Mutating a minibinder against a Desulfobacterales thioesterase domain

The target is a thioesterase domain-containing protein from unclassified Desulfobacterales.

Target sequence: MDGFKTRRVIRLKETDGAGVIFFVNYFAFAHETYELFMEEIGYSLGRIIQQESFLLPIVHAESDYHRMLKLEDSITIVLNVSRIGRTSFTVVYDYFLEDEELAATVKTVHVCVDKTTLKKRPIPEELRQALEEYEKA

Starting binder sequence: SLNDLVESVKPGEEKTVTVEFDPFLSMSVNDDGKKIKATATITVSRNKEGPLRIVIDPEPYLVKAN

Modelled complex:
């Protein structure tokens, strides 16, 4: 699989007066993509919060920027899972421009915790298997 | 703002600030389903020849990755 993809166009509300994206929006776009991805694999964030015995808090995020996004840029965000540990996994979001130039990369590290104790616990096997479908070495 | 922080970092420099936690970047909730209010550190570093880098580390309400 070539990753989970979403598309968007940078809008005025997401930019400063010069049309350059506010950096916070890179993370907001990544999180929106993550929500859609988790829903696609059967573990919507609503389901996890309301029904599951675990949570998947983000414990680290990082990003690298090669070319600033600006107003009316059209991008494809490609989500892959880069590492799946016993209790944690890393999600990588690559921001491609229309000419397939990589503009930015966002990475988030998620840890599986027991909802009641908030202590680390193993990723549930069904979730692990779904994440493995998107793992990219 | 985050953009102001980024603009203040010169090539080869790094700056760190502490901010209130943005819930769009986290699924943090407390025992009764209320959202957890927390802080995070944000580190912006600017490579002389490489990419601008932003790192966000939520503070102690969350378990760190292994």
């Amino acid at each position: 699989m070539d990753g989970f993809k979403t598309r968007r166009v940078i809008r005025l509300k997401e930019t400063d007066g010069a049309g350059v994206i506010f950096f916070v929006n890179y993370f907001a776009f990544a999180h929106e993509t993550y929500e859609l991805f988790m829903e696609e694999i059967g573990y919507s964030l609503g389901r996890i919060i309301q029904q599951e015995s675990f949570l998947l808090p983000i414990v680290h995020a990082e990003s690298d920027y090669h070319r600033m996004l600006k107003l009316e840029d059209s991008i494809t965000i490609v989500l892959n899972v880069s590492r799946i540990g016993r209790t944690s996994f890393t999600v990588v979001y690559d921001y491609f421009l229309e000419d397939e130039e990589l503009a930015a990369t966002v990475k988030t590290v998620h840890v599986c915790v027991d909802k009641t104790t908030l202590k680390k616990r193993p990723i549930p096997e069904e979730l692990r298997q779904a994440l493995e479908e998107y793992e990219k070495a | 703002s985050l953009n102001d922080l980024v603009e203040s970092v010169k090539p080869g420099e790094e700056k760190t600030v502490t901010v209130e936690f943005d819930p769009f970047l986290s699924m943090s909730v407390n025992d009764d389903g209320k959202k957890i209010k927390a802080t995070a550190t944000i580190t912006v570093s600017r490579n002389k020849e490489g990419p601008l880098r932003i790192v966000i580390d939520p503070e102690p309400y969350l378990v760190k990755a292994n």

Nothing here is measured in a lab: every structure and every outcome is a computer prediction.

We begin with binder mutations p.Phe24Leu and p.Lys64Arg. For this mutant, the predicted strength of binding persists. Loop residue Phe24 only grazes target His31, and leucine finds no lasting partner, while Arg64 newly rests against target Leu118. These look like peripheral changes, and we keep the starting design.

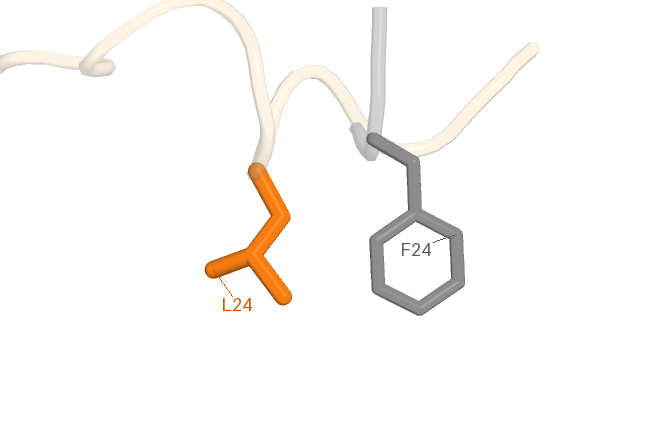
Here is p.Phe24Leu, with no target residue near enough to draw; close-ups show old side chains gray, new ones orange and target residues blue. Throughout, dashed lines are the polar contacts of just the one model drawn; only those that persist from model to model count as bonds in the text.

For p.Asn47Asp with p.Pro58Ile, the model expects binding to rise. Position 47 stays off the target. Position 58 lies in the binder's fourth strand, which pairs with a target strand. Proline leans on target Val59 but has no backbone NH to donate. Isoleucine hydrogen-bonds to Val59, backbone to backbone, and also touches target Ile58 as the binder shifts. That extended pairing is the likely benefit, and both mutations carry forward.

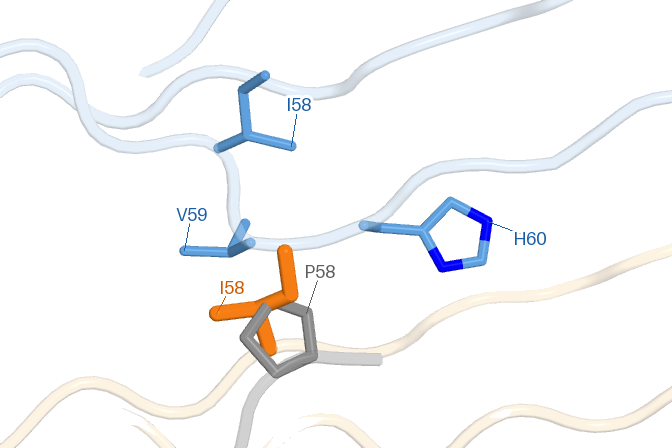
Here is p.Pro58Ile beside target Ile58, Val59 and His60.

The p.Phe24His, p.Ile54His mutant is predicted to be a far weaker binder than the best design so far. The model cannot place it reliably. Phe24 has no stable contact to lose, but Ile54, in the fourth strand, nestles against target Phe23, Phe27 and Tyr65. A polar ring may suit that aromatic patch poorly.

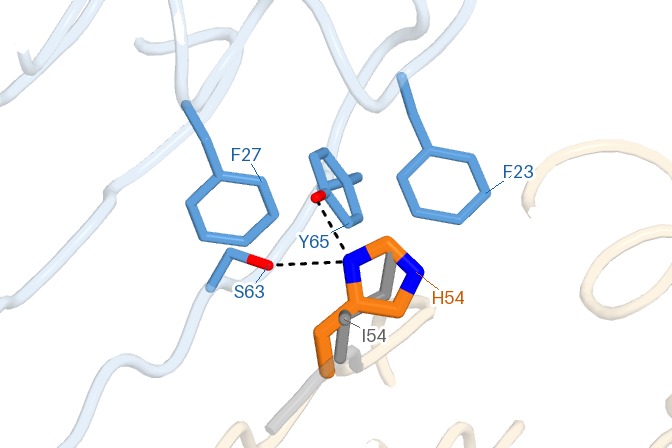
Position 54 carries p.Ile54His near target Phe23, Phe27, Ser63 and Tyr65.

With p.Asp57Ala and p.Leu62Phe, both in the fourth strand, the computed strength of binding shrinks. Alanine cannot make Asp57's hydrogen bond to target His60. Phenylalanine still meets target Leu118, as leucine does, but the binder shifts. Either the missing bond or the added bulk could be responsible.

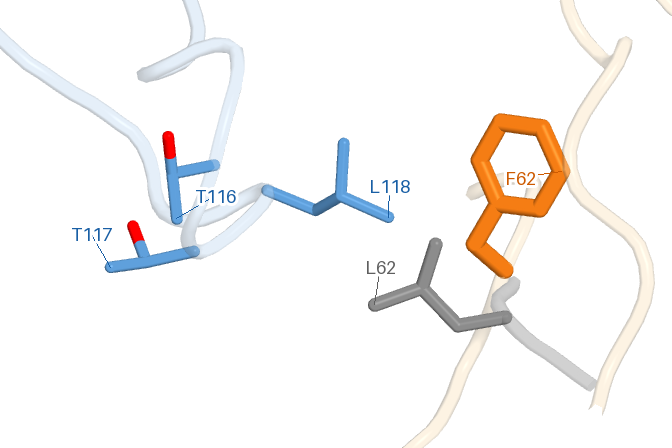
This view shows p.Leu62Phe with target Thr116, Thr117 and Leu118.

For p.Val6Ala, p.Asp31Ala and p.Leu52Val, the model expects binding to fall. Ala6 in the binder's helix still touches target Phe23, and Val52 in its fourth strand retains Phe23 and target Tyr65. Ala31 lets go of target Lys115. All three side chains are smaller, so perhaps they fill the interface less snugly.

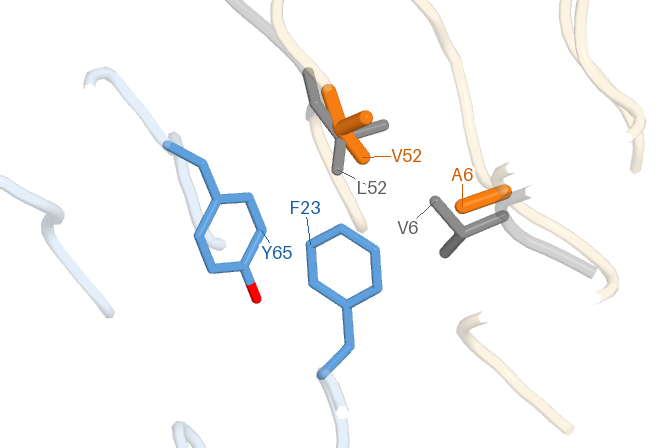
Here are p.Leu52Val and p.Val6Ala with target Phe23 and Tyr65.

The mutant with p.Ile36Thr, p.Ile56Tyr and p.Ile58Pro is a weaker predicted binder than the best design so far. Thr36, in the third strand, loses target Leu118. Tyr56 leaves target Phe27 and lies against target Ala61. Restoring proline at 58 removes the backbone bond to target Val59, which fits our earlier reading, though any of these losses could matter.

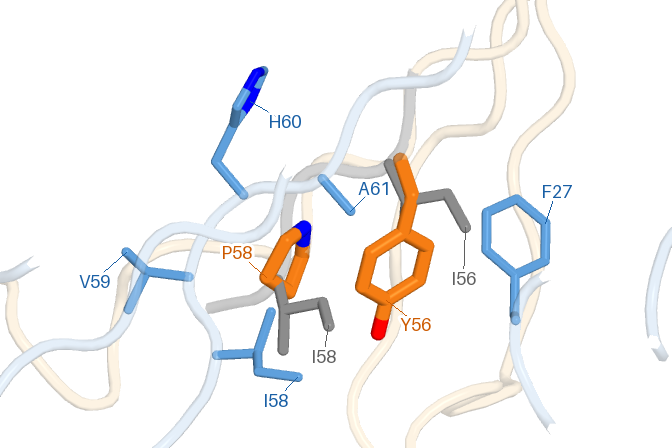
We see p.Ile56Tyr and p.Ile58Pro with target Phe27, Ile58, Val59, His60 and Ala61.

With p.Asp32Asn, p.Ile36Leu and p.Leu62Ala, the modelled strength of binding declines. Binder loop residue 32 has little contact to begin with. Ile36 and Leu62, however, both press on target Leu118; now Leu36 only brushes it and Ala62 falls short. Uncovering that hydrophobic spot plausibly costs something.

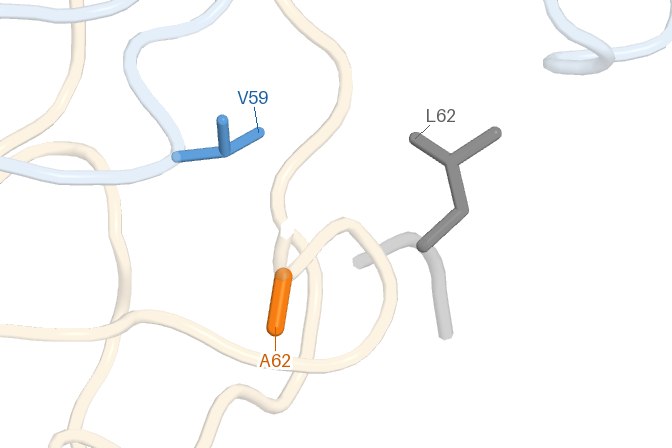
Here p.Leu62Ala appears with target Val59.

For p.Leu2Ala, p.Leu52Phe and p.Pro60Lys, the model expects binding to fall sharply. It finds no convincing arrangement, so we can read only the old contacts. Pro60 merely skims target Val59, whereas both leucines sit against target Phe23. Shrinking one and enlarging the other may spoil the fit around that ring.

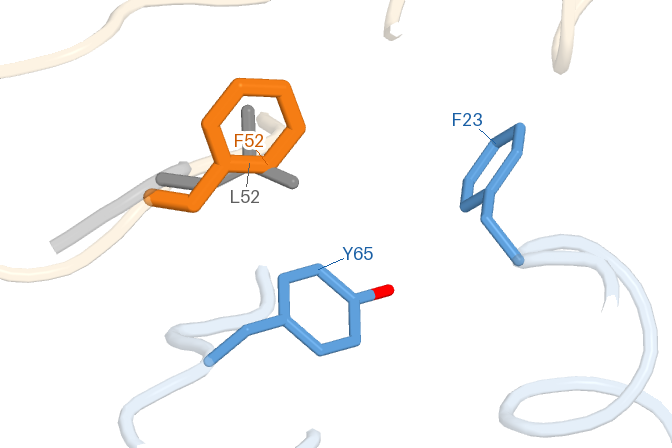
This is p.Leu52Phe with target Phe23 and Tyr65.

The p.Val6Leu, p.Ser26Tyr, p.Tyr61Trp mutant is predicted to bind more weakly than the best design so far. Yet it gains contacts. Leu6 stays on target Phe23, Tyr26 bonds to the backbone of target Ile58, and Trp61 spreads over target Val59, Val113 and Leu118. But the binder shifts, and its Leu2 and Ile54 both lose Phe23. The new bulk may be pulling it off a more valuable patch.

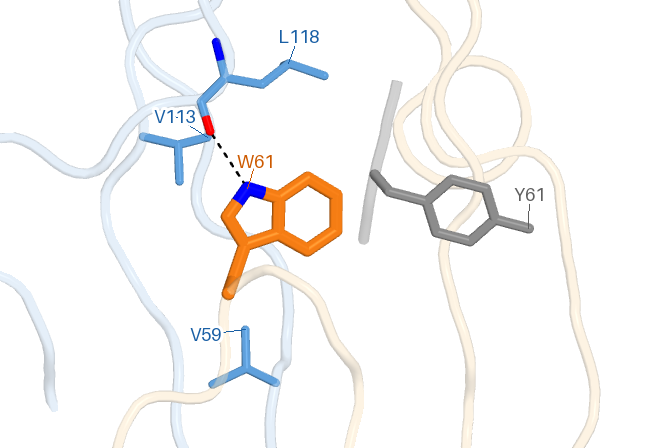
We see p.Tyr61Trp with target Val59, Val113 and Leu118.

With p.Asn30Ser and p.Ile56Trp, the expected strength of binding is about unchanged. Serine, in the second strand, gives up asparagine's hydrogen bond to the backbone of target Thr116. Tryptophan retains target Phe27 and adds contacts with target Ala61 and His60, while binder Ile54 loses Phe27. Gains and losses may cancel, and neither mutation is kept.

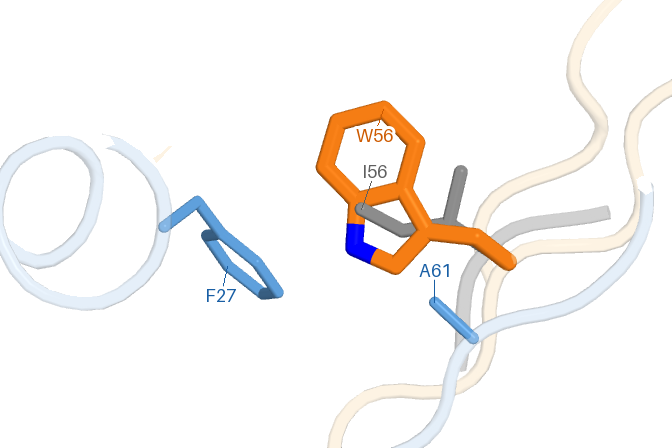
Here is p.Ile56Trp with target Phe27 and Ala61.

For p.Asn3Val, p.Arg53Tyr and p.Ile54Gln, the model expects binding to drop steeply. No trustworthy complex emerges. Valine lacks the polar group with which Asn3 can bond to the backbone of target Phe23. Tyrosine cannot form Arg53's salt bridges to target Glu62 and Asp64. Glutamine brings an amide to the aromatic patch. Any of these could be damaging.

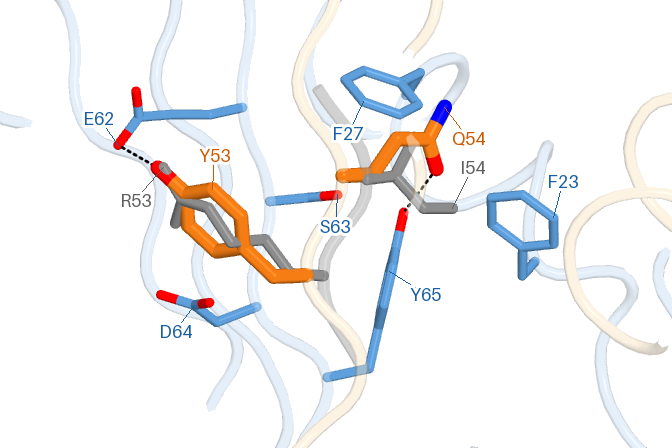
This shows p.Ile54Gln and p.Arg53Tyr with target Phe23, Phe27, Glu62, Ser63, Asp64 and Tyr65.

Combining p.Ile54Gln with p.Asp57Asn and p.Leu62Thr gives a much weaker predicted binder than the best design so far. Again the placement is uncertain. Suspicion falls on the shared glutamine, but this mutant also removes the charge facing target His60 and shortens the side chain on target Leu118.

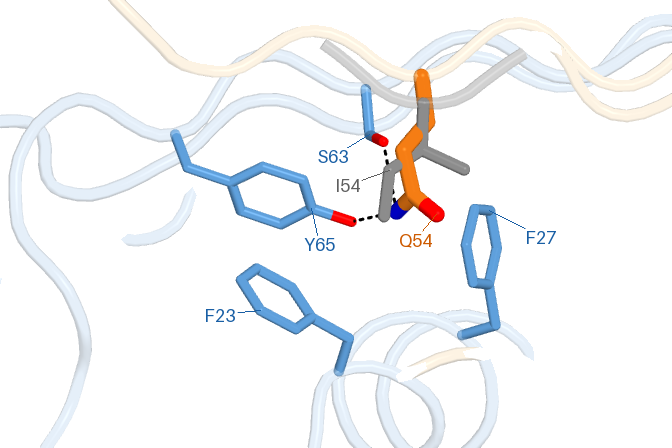
Here p.Ile54Gln appears with target Phe23, Phe27, Ser63 and Tyr65.

With p.Met27Tyr, p.Asp31Ile and p.Pro51Lys, the predicted strength of binding grows. Loop residue 27 keeps target Ile49 and now reaches target Gly46. Ile31, in the second strand, touches target Thr116 as well as Lys115, while Lys51 largely releases target Tyr65 and His66. Broader packing at 27 and 31 may outweigh that loss. All three join the best design so far.

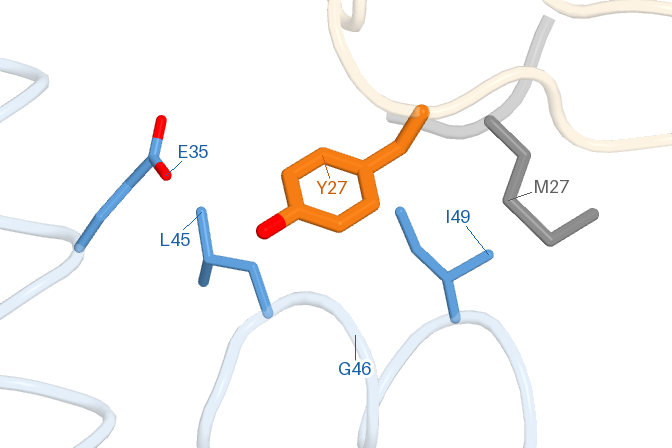
We see p.Met27Tyr with target Glu35, Leu45, Gly46 and Ile49.

For p.Asn3Asp, p.Asp32Leu and p.Ile54Thr, the model expects binding to hold. Asp3 preserves asparagine's contacts, and Leu32 settles on target Thr116. Thr54 loses target Phe23 and Phe27 but hydrogen-bonds to target Tyr65. So polarity at 54 can be tolerated, perhaps because threonine, unlike histidine or glutamine, shares isoleucine's compact, strand-friendly branching. Leu32 may also compensate. We keep none of these.

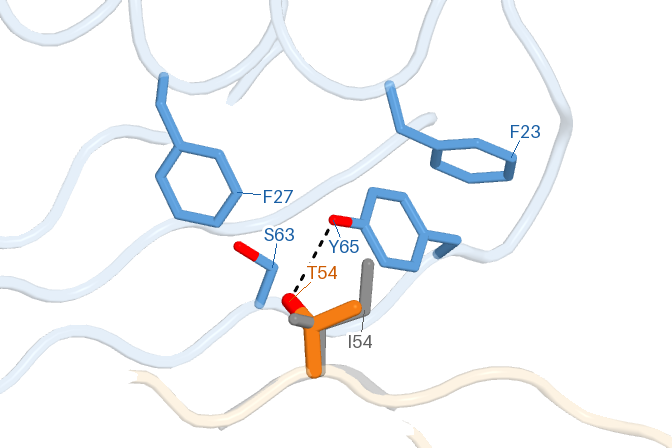
This is p.Ile54Thr with target Phe23, Phe27, Ser63 and Tyr65.

The p.Asn3Gln, p.Asp22Pro, p.Val29Ile mutant is a stronger predicted binder than the best design so far. Its direct contacts hardly explain why. Gln3 still meets target Phe22 and Phe23, Ile29 still meets target Ile49, and position 22 stays off the target. Binder Leu2 and Phe24 do gain target Phe27, possibly helped by proline stiffening the loop. All three mutations stay.

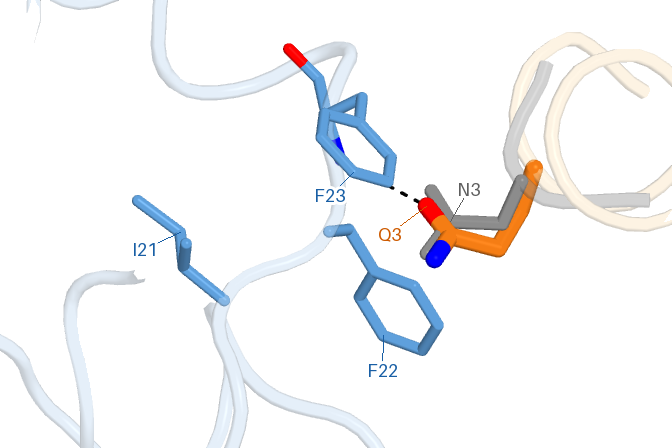
Here is p.Asn3Gln with target Ile21, Phe22 and Phe23.

With p.Ser26Gly and p.Ile36Leu, the computed strength of binding increases. Ile36 by now only grazes target Leu118, and leucine restores that packing. Gly26 itself just skims target His31, but its flexibility may let the loop settle: binder Phe24 gains target Val24 and Ala28, and binder Leu25 gains target Phe27. Leu36 appeared earlier in a losing mutant, so its context seems to matter. We keep both mutations.

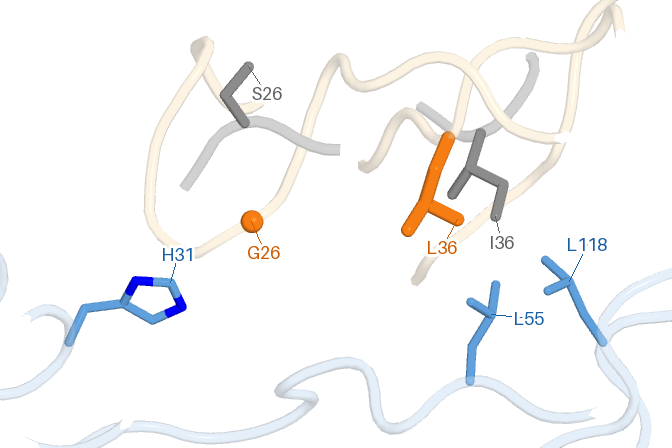
We see p.Ile36Leu and p.Ser26Gly with target His31, Leu55 and Leu118.

For p.Leu36Lys, p.Ile56Met and p.Leu62Phe, the model expects binding to fall a long way. Met56 retains target Phe27, and Phe62 adds target Pro57 and Val113. But charged Lys36 abandons target Leu118, and binder Ile29 and Ile31 lose target Ile49 and Lys115, respectively. This side of the binder's sheet may no longer sit properly.

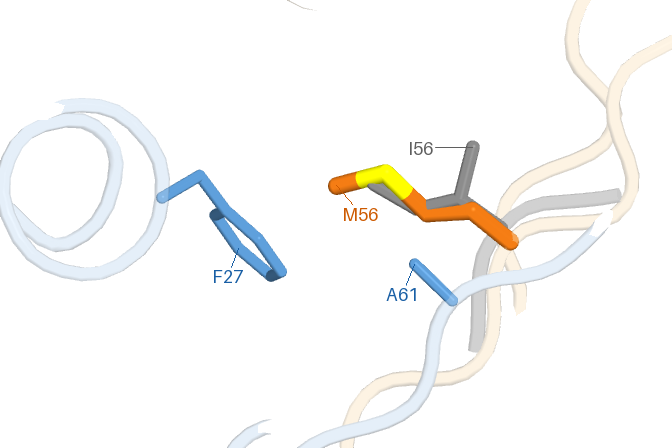
This shows p.Ile56Met with target Phe27 and Ala61.

The p.Tyr27Asn, p.Asp57Pro, p.Leu62Gln mutant is predicted to be far weaker than the best design so far. In that design Tyr27 hydrogen-bonds to the backbone of target Ile58, and the shorter asparagine does not. Pro57 loses the bond to target His60 and probably strains the strand, while polar Gln62 scarcely reaches target Leu118.

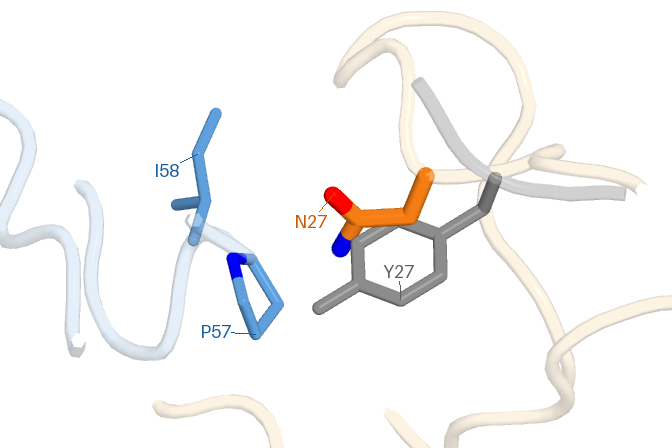
Here is p.Tyr27Asn with target Pro57 and Ile58.

The best design overall is therefore the one that gained p.Ser26Gly and p.Ile36Leu. It also carries p.Asn3Gln, p.Asp22Pro, p.Met27Tyr, p.Val29Ile, p.Asp31Ile, p.Asn47Asp, p.Pro51Lys and p.Pro58Ile. The model is confident in its interface and predicts far stronger binding than at the start.

Final binder sequence: SLQDLVESVKPGEEKTVTVEFPPFLGYSINIDGKKLKATATITVSRDKEGKLRIVIDIEPYLVKAN

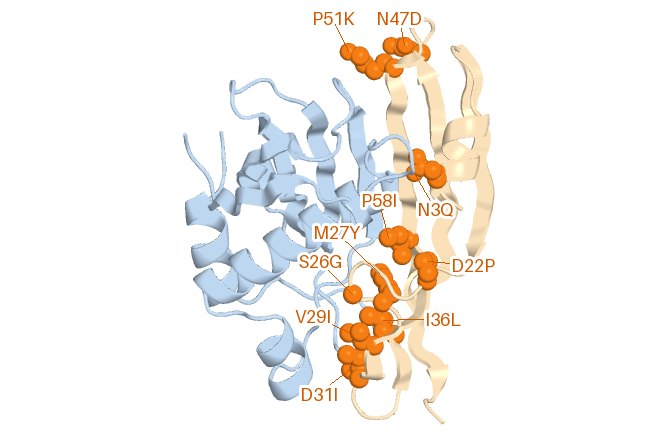
The final complex shows the target in pale blue, the binder in pale orange and side chains changed from the start as orange spheres.

So what does this target want? Mutations always came in groups, so each preference is an inference. The predictions favor a paired strand, with binder positions 52, 54, 56 and 58 bonding to the backbones of target Tyr65, Ser63, Ala61 and Val59. That calls for leucine at 52 and isoleucine at the others, though Thr54 and Trp56 appear tolerable. Between them, Arg53 supplies positive charge for target Glu62 and Asp64, and Asp57 a hydrogen bond for target His60.

The predictions also favor hydrophobic cover on target Phe23 and Phe27, helped by binder Leu2, Val6, Phe24 and Leu25, with a polar side chain at 3 for the Phe23 backbone. Elsewhere they favor binder Tyr27 reaching target Ile58, isoleucines at 29 and 31 against target Ile49, and leucines at 36 and 62 on target Leu118. They argue against proline at 57 or 58, histidine or glutamine at 54, small or polar residues at 36 and 62, and bulk that wins new contacts at the expense of target Phe23.